# Fitting a minibinder to a helix and loop of an AAA ATPase

An aspartate sits among small and hydrophobic neighbours on a helix of the target, an AAA ATPase from Halococcus thailandensis, or possibly one domain of it. That helix and the loop after it form most of the site for an 86-residue minibinder.

Target: MLRTGRFSEKIEVPPPAADTRIALFDAHLSAPVDGIDPEAIGARTDGFVASDMANVAERSARKAMQRAKSETGSGEVTQQDVMEAVSEVDSGQ

Starting binder: SARERLRRLIERADFSSPEGELAVERDIARALARGEISPIEYLRLKQEVRRRARKVAPDTPERRAARAANQRATARLYREFYLARQ

Predicted starting complex, target first:
């Protein structure tokens, strides 16, 4: 890649803005939410791309479903579920 | 404004009925898809709907299932029409 300008321009598409990241999170979320602070989602996901936001939504829903199976929840995604999912995606887990 | 219209709709809805809750949620989702409200406001309004519904009706498994199906349908519509225009 001696001329990285062509390649860099393609991969330099800016990450989505906070409002777009919040919308992407919701668009991929298959479970209802309760007690979510959408501004915190935007603030904690700086630099996340669309696939990261989808992963956050999927993990959040999984946590809520696991809680419902263990009798301690209604199956609604909480702020804690989201923040744990963000941390996991951010760390590559 | 769309925000004011949606808040009035929420105030007047019959949340004892699952259909009343789902209709309001669909209107909120349509407003987001049209760009009339922000994603922040969209999530806040949906949560207000849930808070009001919880006060007046039990959240039976059937009601939870209907709400989940509605969410999936509106999320697909949102992705198709709104995010494709990013």
């Amino acid at each position: 890649m001696l001329r990285t300008g062509r390649f860099s321009e393609k991969i330099e598409v800016p990450p989505p803005a906070a409002d777009t990241r919040i919308a992407l999170f919701d668009a991929h979320l298959s479970a209802p939410v309760d007690g979510i602070d959408p501004e915190a989602i935007g603030a904690r996901t700086d630099g996340f791309v669309a696939s990261d936001m989808a992963n956050v939504a999927e993990r959040s829903a999984r946590k809520a479903m696991q809680r419902a199976k263990s009798e301690t929840g209604s199956g609604e995604v909480t702020q804690q579920d989201v923040m744990e999912a963000v941390s996991e995606v951010d760390s590559g887990q | 404004s769309a925000r004011e219209r949606l808040r009035r709709l929420i105030e007047r809805a019959d949340f004892s009925s699952p259909e009343g809750e789902l209709a309001v949620e669909r209107d909120i989702a349509r407003a987001l898809a049209r760009g009339e409200i922000s994603p922040i406001e969209y999530l806040r309004l949906k949560q207000e709907v849930r808070r009001r519904a919880r006060k007046v009706a039990p959240d039976t498994p059937e009601r939870r299932a209907a709400r989940a199906a509605n969410q999936r349908a509106t999320a697909r519509l949102y992705r198709e029409f709104y995010l494709a225009r990013q």

All structures and binding effects described here are inferred by computation, and none has been observed experimentally.

The aspartate is the target's Asp26. The loop runs from Leu29 to Ile36 and leads on to Pro38 and Glu39. The binder meets these with its helices 3 and 4. Each mutant is made from, and compared with, the best design so far, called the parent.

## Helix 3 and its neighbours

What happens when the binder's Leu43 is changed to Ala?

Result: The mutant scores far below the parent. Leu43 lies against the target's Asp26 and Pro38, and with alanine no reliable binding pose emerges. A methyl group is probably too small to span that space.

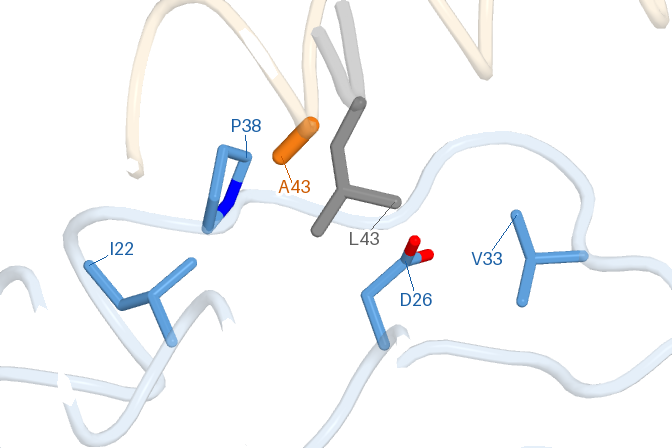
Leu43 to Ala near the target's Ile22, Asp26, Val33 and Pro38, with the old side chain gray, the new one orange and target residues blue. The close-ups each come from a single predicted structure, whose polar contacts are dashed; the description keeps to bonds found in a majority of the models.

How does changing the binder's Arg44 to Ala affect the design?

Result: It falls far below the parent. Arg44 rests on the target's Pro38 and forms a salt bridge with Glu39. Alanine has neither the reach nor the charge, which may be why the complex cannot be modelled with confidence.

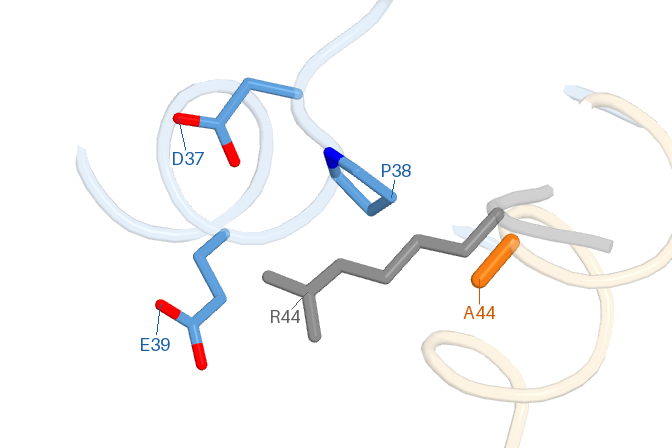
Arg44 to Ala beside the target's Asp37, Pro38 and Glu39.

What follows from changing Leu43 to Trp and Arg54 to Tyr?

Result: The pair scores below the parent, and its placement is uncertain. Tryptophan may crowd leucine's space by the target's Asp26 and Pro38, while tyrosine cannot make Arg54's salt bridges to Asp34 and Glu76. Either could be responsible.

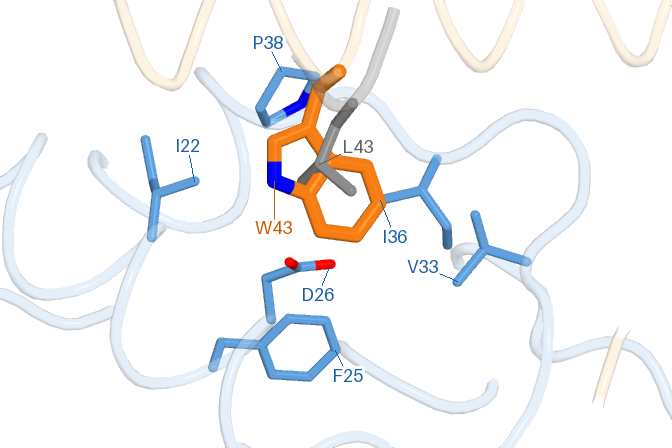
Leu43 to Trp among the target's Ile22, Phe25, Asp26, Val33, Ile36 and Pro38.

How does the binder fare with Gln47 changed to Tyr?

Result: This mutant scores far below the parent. Gln47 touches the target's loop around Val33 and hydrogen-bonds to the backbone of Gly35 and Ile36. Tyrosine yields no dependable pose, perhaps because a bulky ring cannot stand in for an amide so close to the backbone.

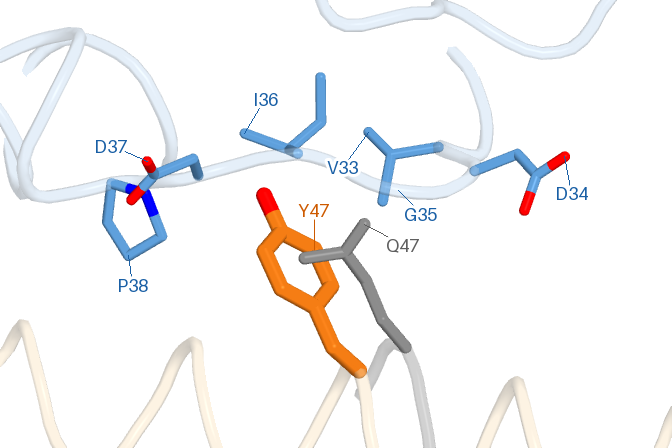
Gln47 to Tyr along the target's Val33 to Pro38.

What is the effect of changing Gln47 to Asn?

Result: The mutant scores far above the parent and replaces it. Asparagine keeps the hydrogen bonds to the target's Gly35 and Ile36 backbone and still touches Gly35, but no longer packs on Val33 or Ile36. Binder Leu43 gains the target's Phe25, Arg67 gains Pro32 and Gln71 gains Ala31, while Pro39 leaves Asp19 and Lys46 loses its salt bridge to Asp26. An amide one carbon shorter may let the binder seat better against the loop.

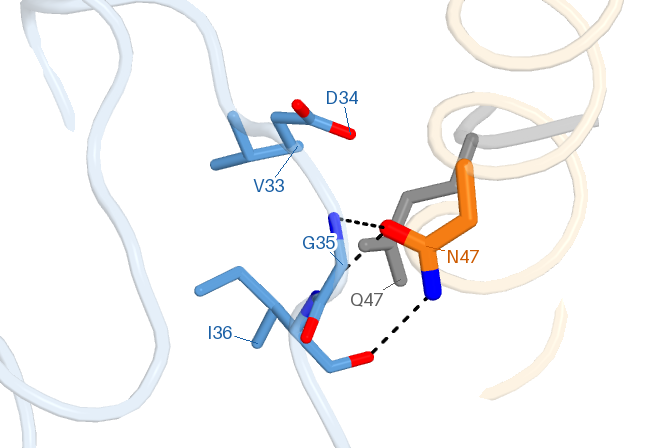
Gln47 to Asn beside the target's Val33, Asp34, Gly35 and Ile36.

With Asn47 in place, what if Arg44 and Arg67 are both changed to His?

Result: Together they score far below the parent. His44 touches the target's Pro38 but offers Glu39 a hydrogen bond in place of a salt bridge. On helix 4, His67 gives up Pro32 and the salt bridge to Glu76. The binder shifts, and Asn47 loses its bond to Gly35. Short, mostly neutral histidine seems a poor partner for these acids, though the two changes cannot be separated.

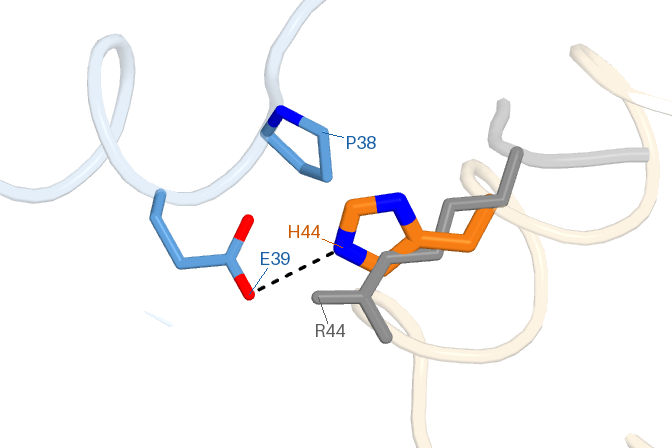
Arg44 to His near the target's Pro38 and Glu39.

## Helix 4 and the loop

What comes of changing the binder's Gln71 to Phe and Arg72 to Ala?

Result: This mutant scores above the parent, and both changes are carried forward. Gln71 hydrogen-bonds to the backbone of the target's Leu29 and touches Ser30, Ala31 and Pro32. Phenylalanine gives up the bond and lies along that whole stretch, while Ala72 drops arginine's contact with Ser30. Elsewhere, binder Leu43 trades Phe25 for Ile36, Arg50 meets Asp34 and Tyr82 meets Ala27, while Arg67 and Arg79 lose some packing. A flat ring plausibly suits this largely nonpolar stretch, but either change could contribute.

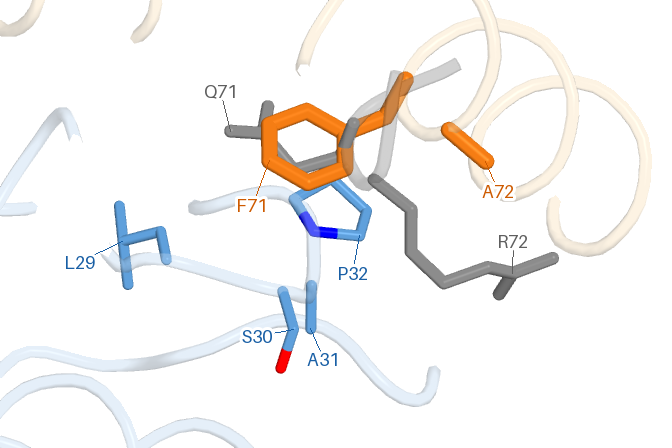
Gln71 to Phe and Arg72 to Ala beside the target's Leu29, Ser30, Ala31 and Pro32.

How does changing the binder's Ala68 to Val turn out?

Result: Valine scores below the parent. Alanine only grazes the target's Pro32, whereas valine rests on it, and binder Arg50 gains a salt bridge to Asp34. These gains do not explain the drop, although branched valine is generally less comfortable in a helix.

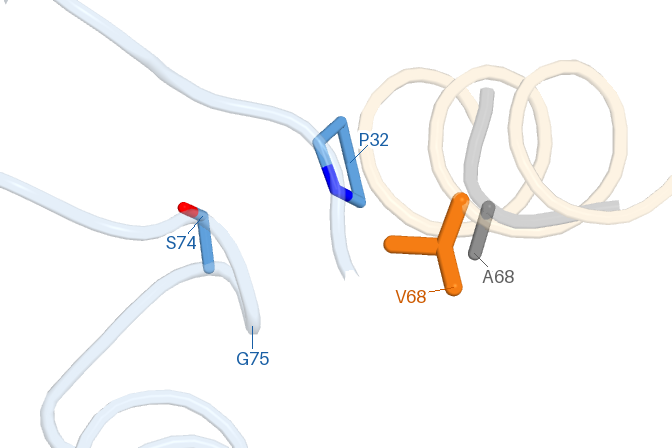
Ala68 to Val near the target's Pro32, Ser74 and Gly75.

What about Ala68 to Val together with Ala75 to Ser?

Result: The combination lands far below the parent. Val68 again meets the target's Pro32, and neither residue at binder position 75 holds a lasting contact. Binder Leu43 loses Asp26 and Phe71 loses Leu29, so the pair may disturb the seating of both helices.

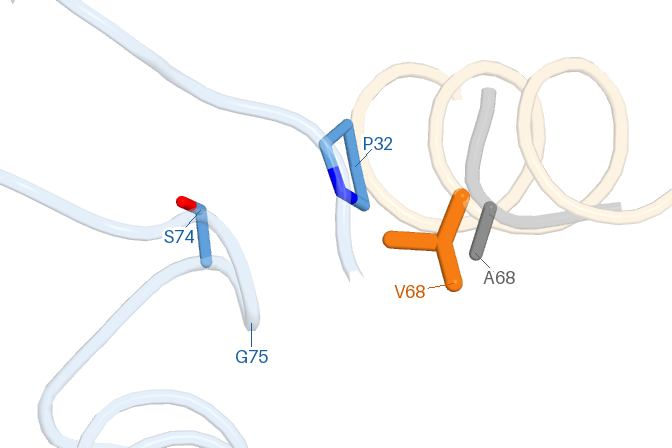
Ala68 to Val, from the double mutant, with the target's Pro32, Ser74 and Gly75.

## The acidic edge and the flank of helix 4

How does the binder respond to Arg50 to His with Ala72 to Arg?

Result: It scores far below the parent, with no trustworthy pose. Arg50 lies against the target's Asp34, and histidine has less reach and charge to offer there. The other change restores a long side chain where Ala72 makes no stable contact. The cost cannot be assigned to either alone.

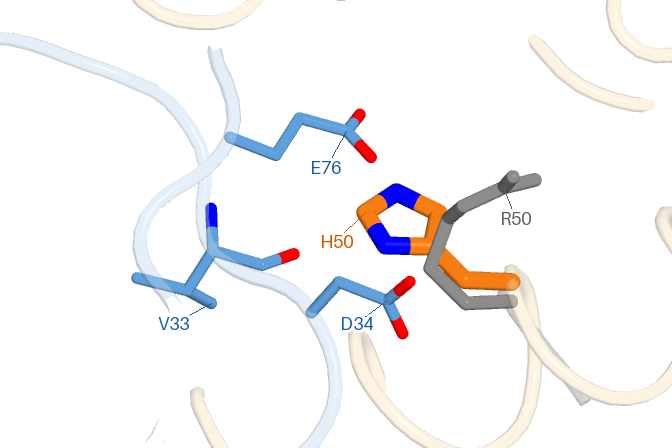
Arg50 to His, laid onto the parent's pose, near the target's Val33, Asp34 and Glu76.

What happens when the binder's Arg54 is changed to Lys?

Result: The mutant scores level with the parent, which is retained. Lysine keeps the salt bridge to the target's Asp34, suggesting that either long, positive side chain serves.

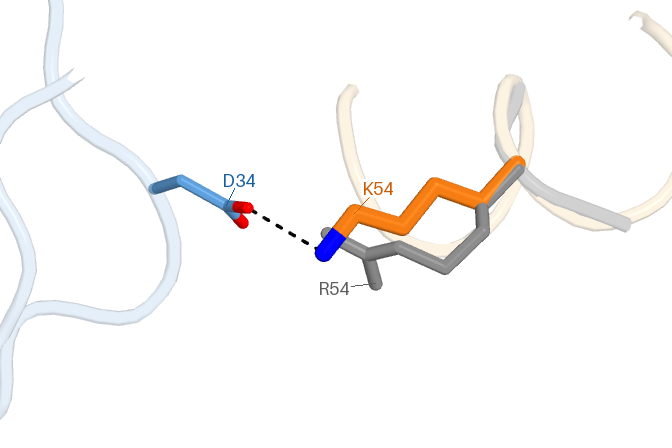
Arg54 to Lys beside the target's Asp34.

What does Ala75 to Ser do on its own?

Result: It scores below the parent. Neither side chain engages the target steadily, and binder Leu83 gains contact with Ala27 and His28, so the contacts leave the drop unexplained. Serine's weaker preference for helices may matter.

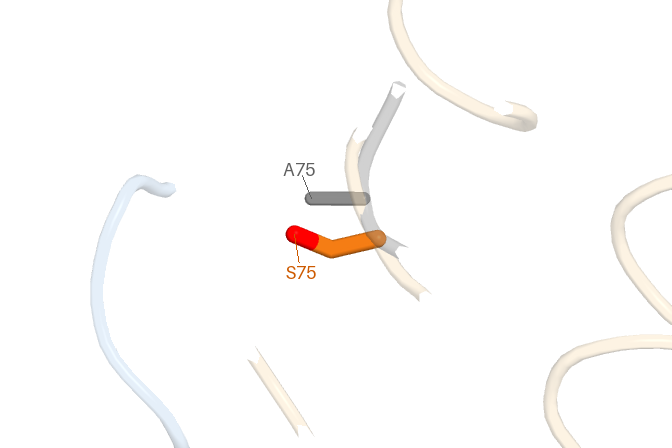
Ala75 to Ser, with no target residue near enough to draw.

## Around the target's Asp26 and Ile36

How does changing the binder's Leu43 to Phe compare?

Result: Phenylalanine scores far below the parent. It keeps leucine's contacts with the target's Asp26, Ile36 and Pro38 and adds Ile22, Phe25 and Val33. However, binder Arg50 loses Asp34 and Tyr82 loses Ala27, as if the ring props the surfaces apart. Taken with the alanine and tryptophan mutants, this suggests a space sized for leucine.

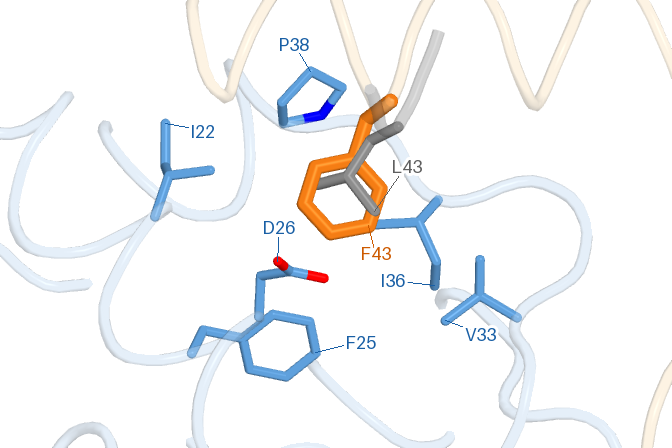
Leu43 to Phe among the target's Ile22, Phe25, Asp26, Val33, Ile36 and Pro38.

What follows from changing the binder's Tyr42 to Arg and Phe71 to Gln?

Result: The mutant scores far below the parent. Arg42 touches the target's Asp26, as tyrosine does, and adds a salt bridge. Gln71 regains the hydrogen bond to the Leu29 backbone but stops packing on Leu29 and Pro32. Binder Arg50, Tyr78 and Tyr82 also lose contacts. The new polar bonds apparently fail to repay the lost packing.

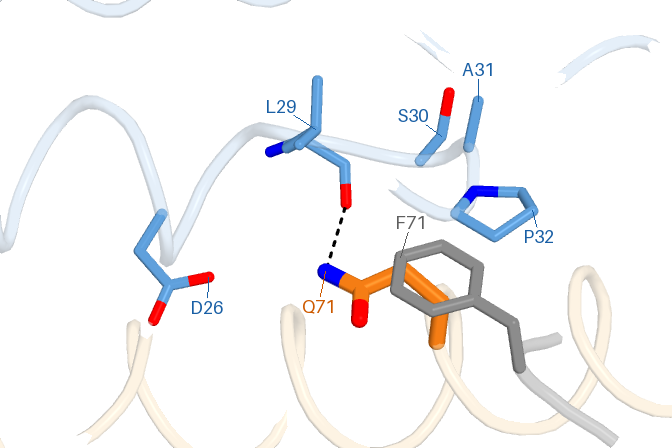
Phe71 to Gln near the target's Asp26 and Leu29 to Pro32.

And Tyr42 to Arg by itself?

Result: This scores below the parent. Arginine forms a salt bridge with the target's Asp26 but no longer packs on it, and binder Pro39 loses Ile22. A ring seems to suit this spot better than a matching charge. The steeper fall of the previous mutant suggests that Phe71 matters too.

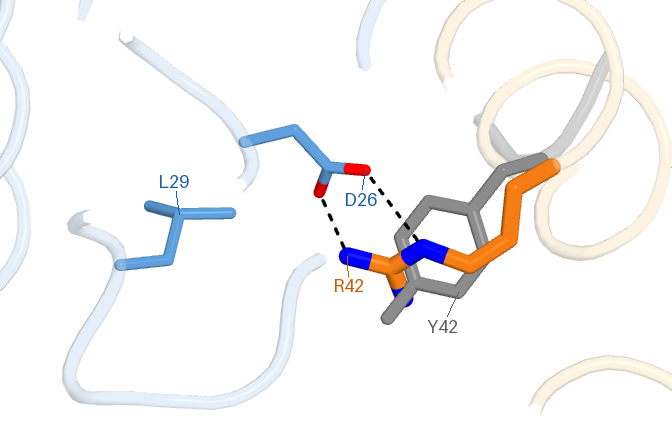
Tyr42 to Arg beside the target's Asp26 and Leu29.

What if Tyr42 to Arg is paired with Ala75 to Ser?

Result: The pair scores below the parent, as each change does alone. Arg42 again bridges to the target's Asp26, and Ser75 finds no steady partner. Binder Pro39 trades Ile22 for Asp26 and Leu43 loses Ile36. New contacts from Ile40 to Asp19 and Arg50 to Asp34 do not appear to compensate.

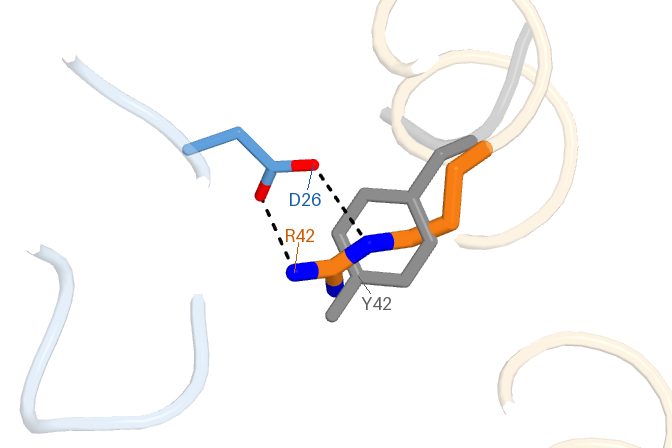
Tyr42 to Arg, from the mutant that also carries Ser75, beside the target's Asp26.

How do the binder changes Glu25 to Arg and Ile40 to Ser fare together?

Result: They score below the parent. Position 25, on helix 2, has no consistent target contact either way. Ser40 still touches the target's Pro38 but swaps packing on Ile22 for a hydrogen bond to Asp19, and binder Tyr82 leaves Leu24 and Ala27. Lost hydrophobic contact is a plausible cause, though neither change is tested alone.

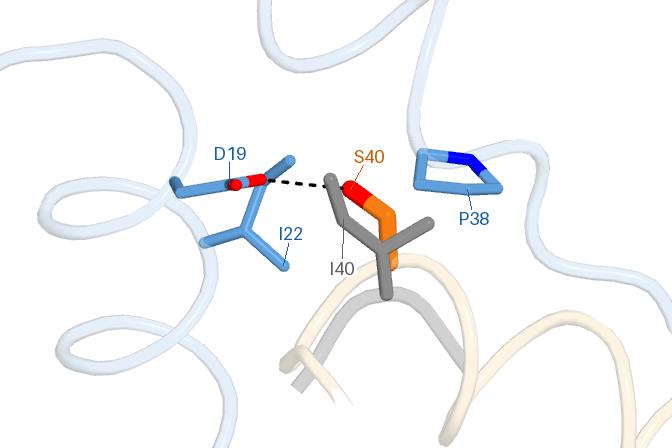
Ile40 to Ser near the target's Asp19, Ile22 and Pro38.

What is the effect of changing the binder's Asn47 to Ser?

Result: Serine scores far below the parent. It keeps the hydrogen bond to the target's Ile36 backbone but loses Gly35 altogether, and binder Tyr78 and Tyr82 lose Asp26 and Ala27 respectively. Serine seems too short, glutamine longer than ideal and tyrosine too bulky.

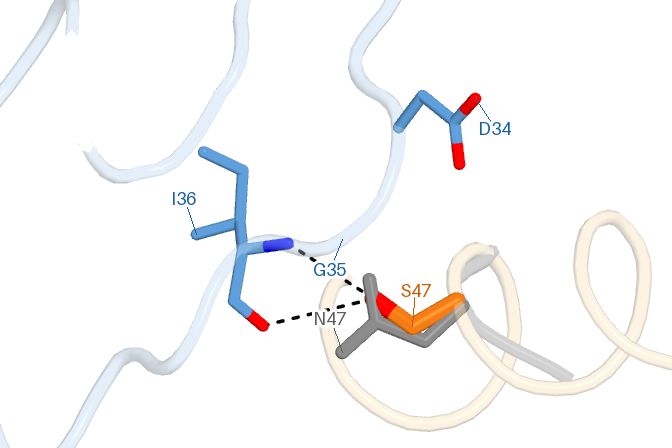
Asn47 to Ser beside the target's Asp34, Gly35 and Ile36.

## The whole interface

The best design carries Gln47 to Asn, Gln71 to Phe and Arg72 to Ala. It scores far above the starting binder, and its interface is predicted with confidence.

Final binder: SARERLRRLIERADFSSPEGELAVERDIARALARGEISPIEYLRLKNEVRRRARKVAPDTPERRAARAANFAATARLYREFYLARQ

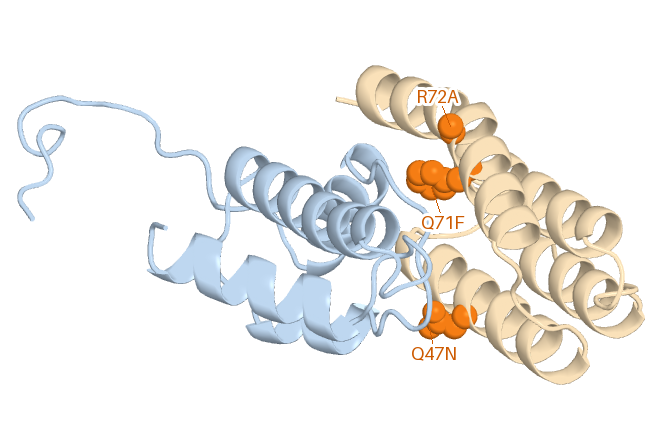
The final complex, with the target pale blue, the binder pale orange and side chains that differ from the start as orange spheres.

The predictions favor a binder with asparagine at position 47, where a short amide bonds to the backbone of the target's Gly35 and Ile36, and leucine at 43, fitted among Asp26, Ile36 and Pro38. They prefer tyrosine at 42 against Asp26. With less certainty, since these changes come in pairs, they support phenylalanine at 71 along Leu29 to Pro32, alanine at 72, and isoleucine at 40 against Ile22.

Around that core, the modelled interface pairs long, positive side chains with the target's acids: Arg44 with Glu39, arginine or lysine at 54 with Asp34 and, on evidence from paired changes only, Arg50 with Asp34 and Arg67 with Glu76. Binder Tyr78, Arg79 and Tyr82 cover the target helix around Ala27, though they are not varied.

The predictions count against aromatic rings at 43 or 47, shrinking Leu43, Arg44 or Asn47, and placing valine at 68 or serine at 75. An extra contact or salt bridge is not expected to help this target's binder if it costs the fit elsewhere.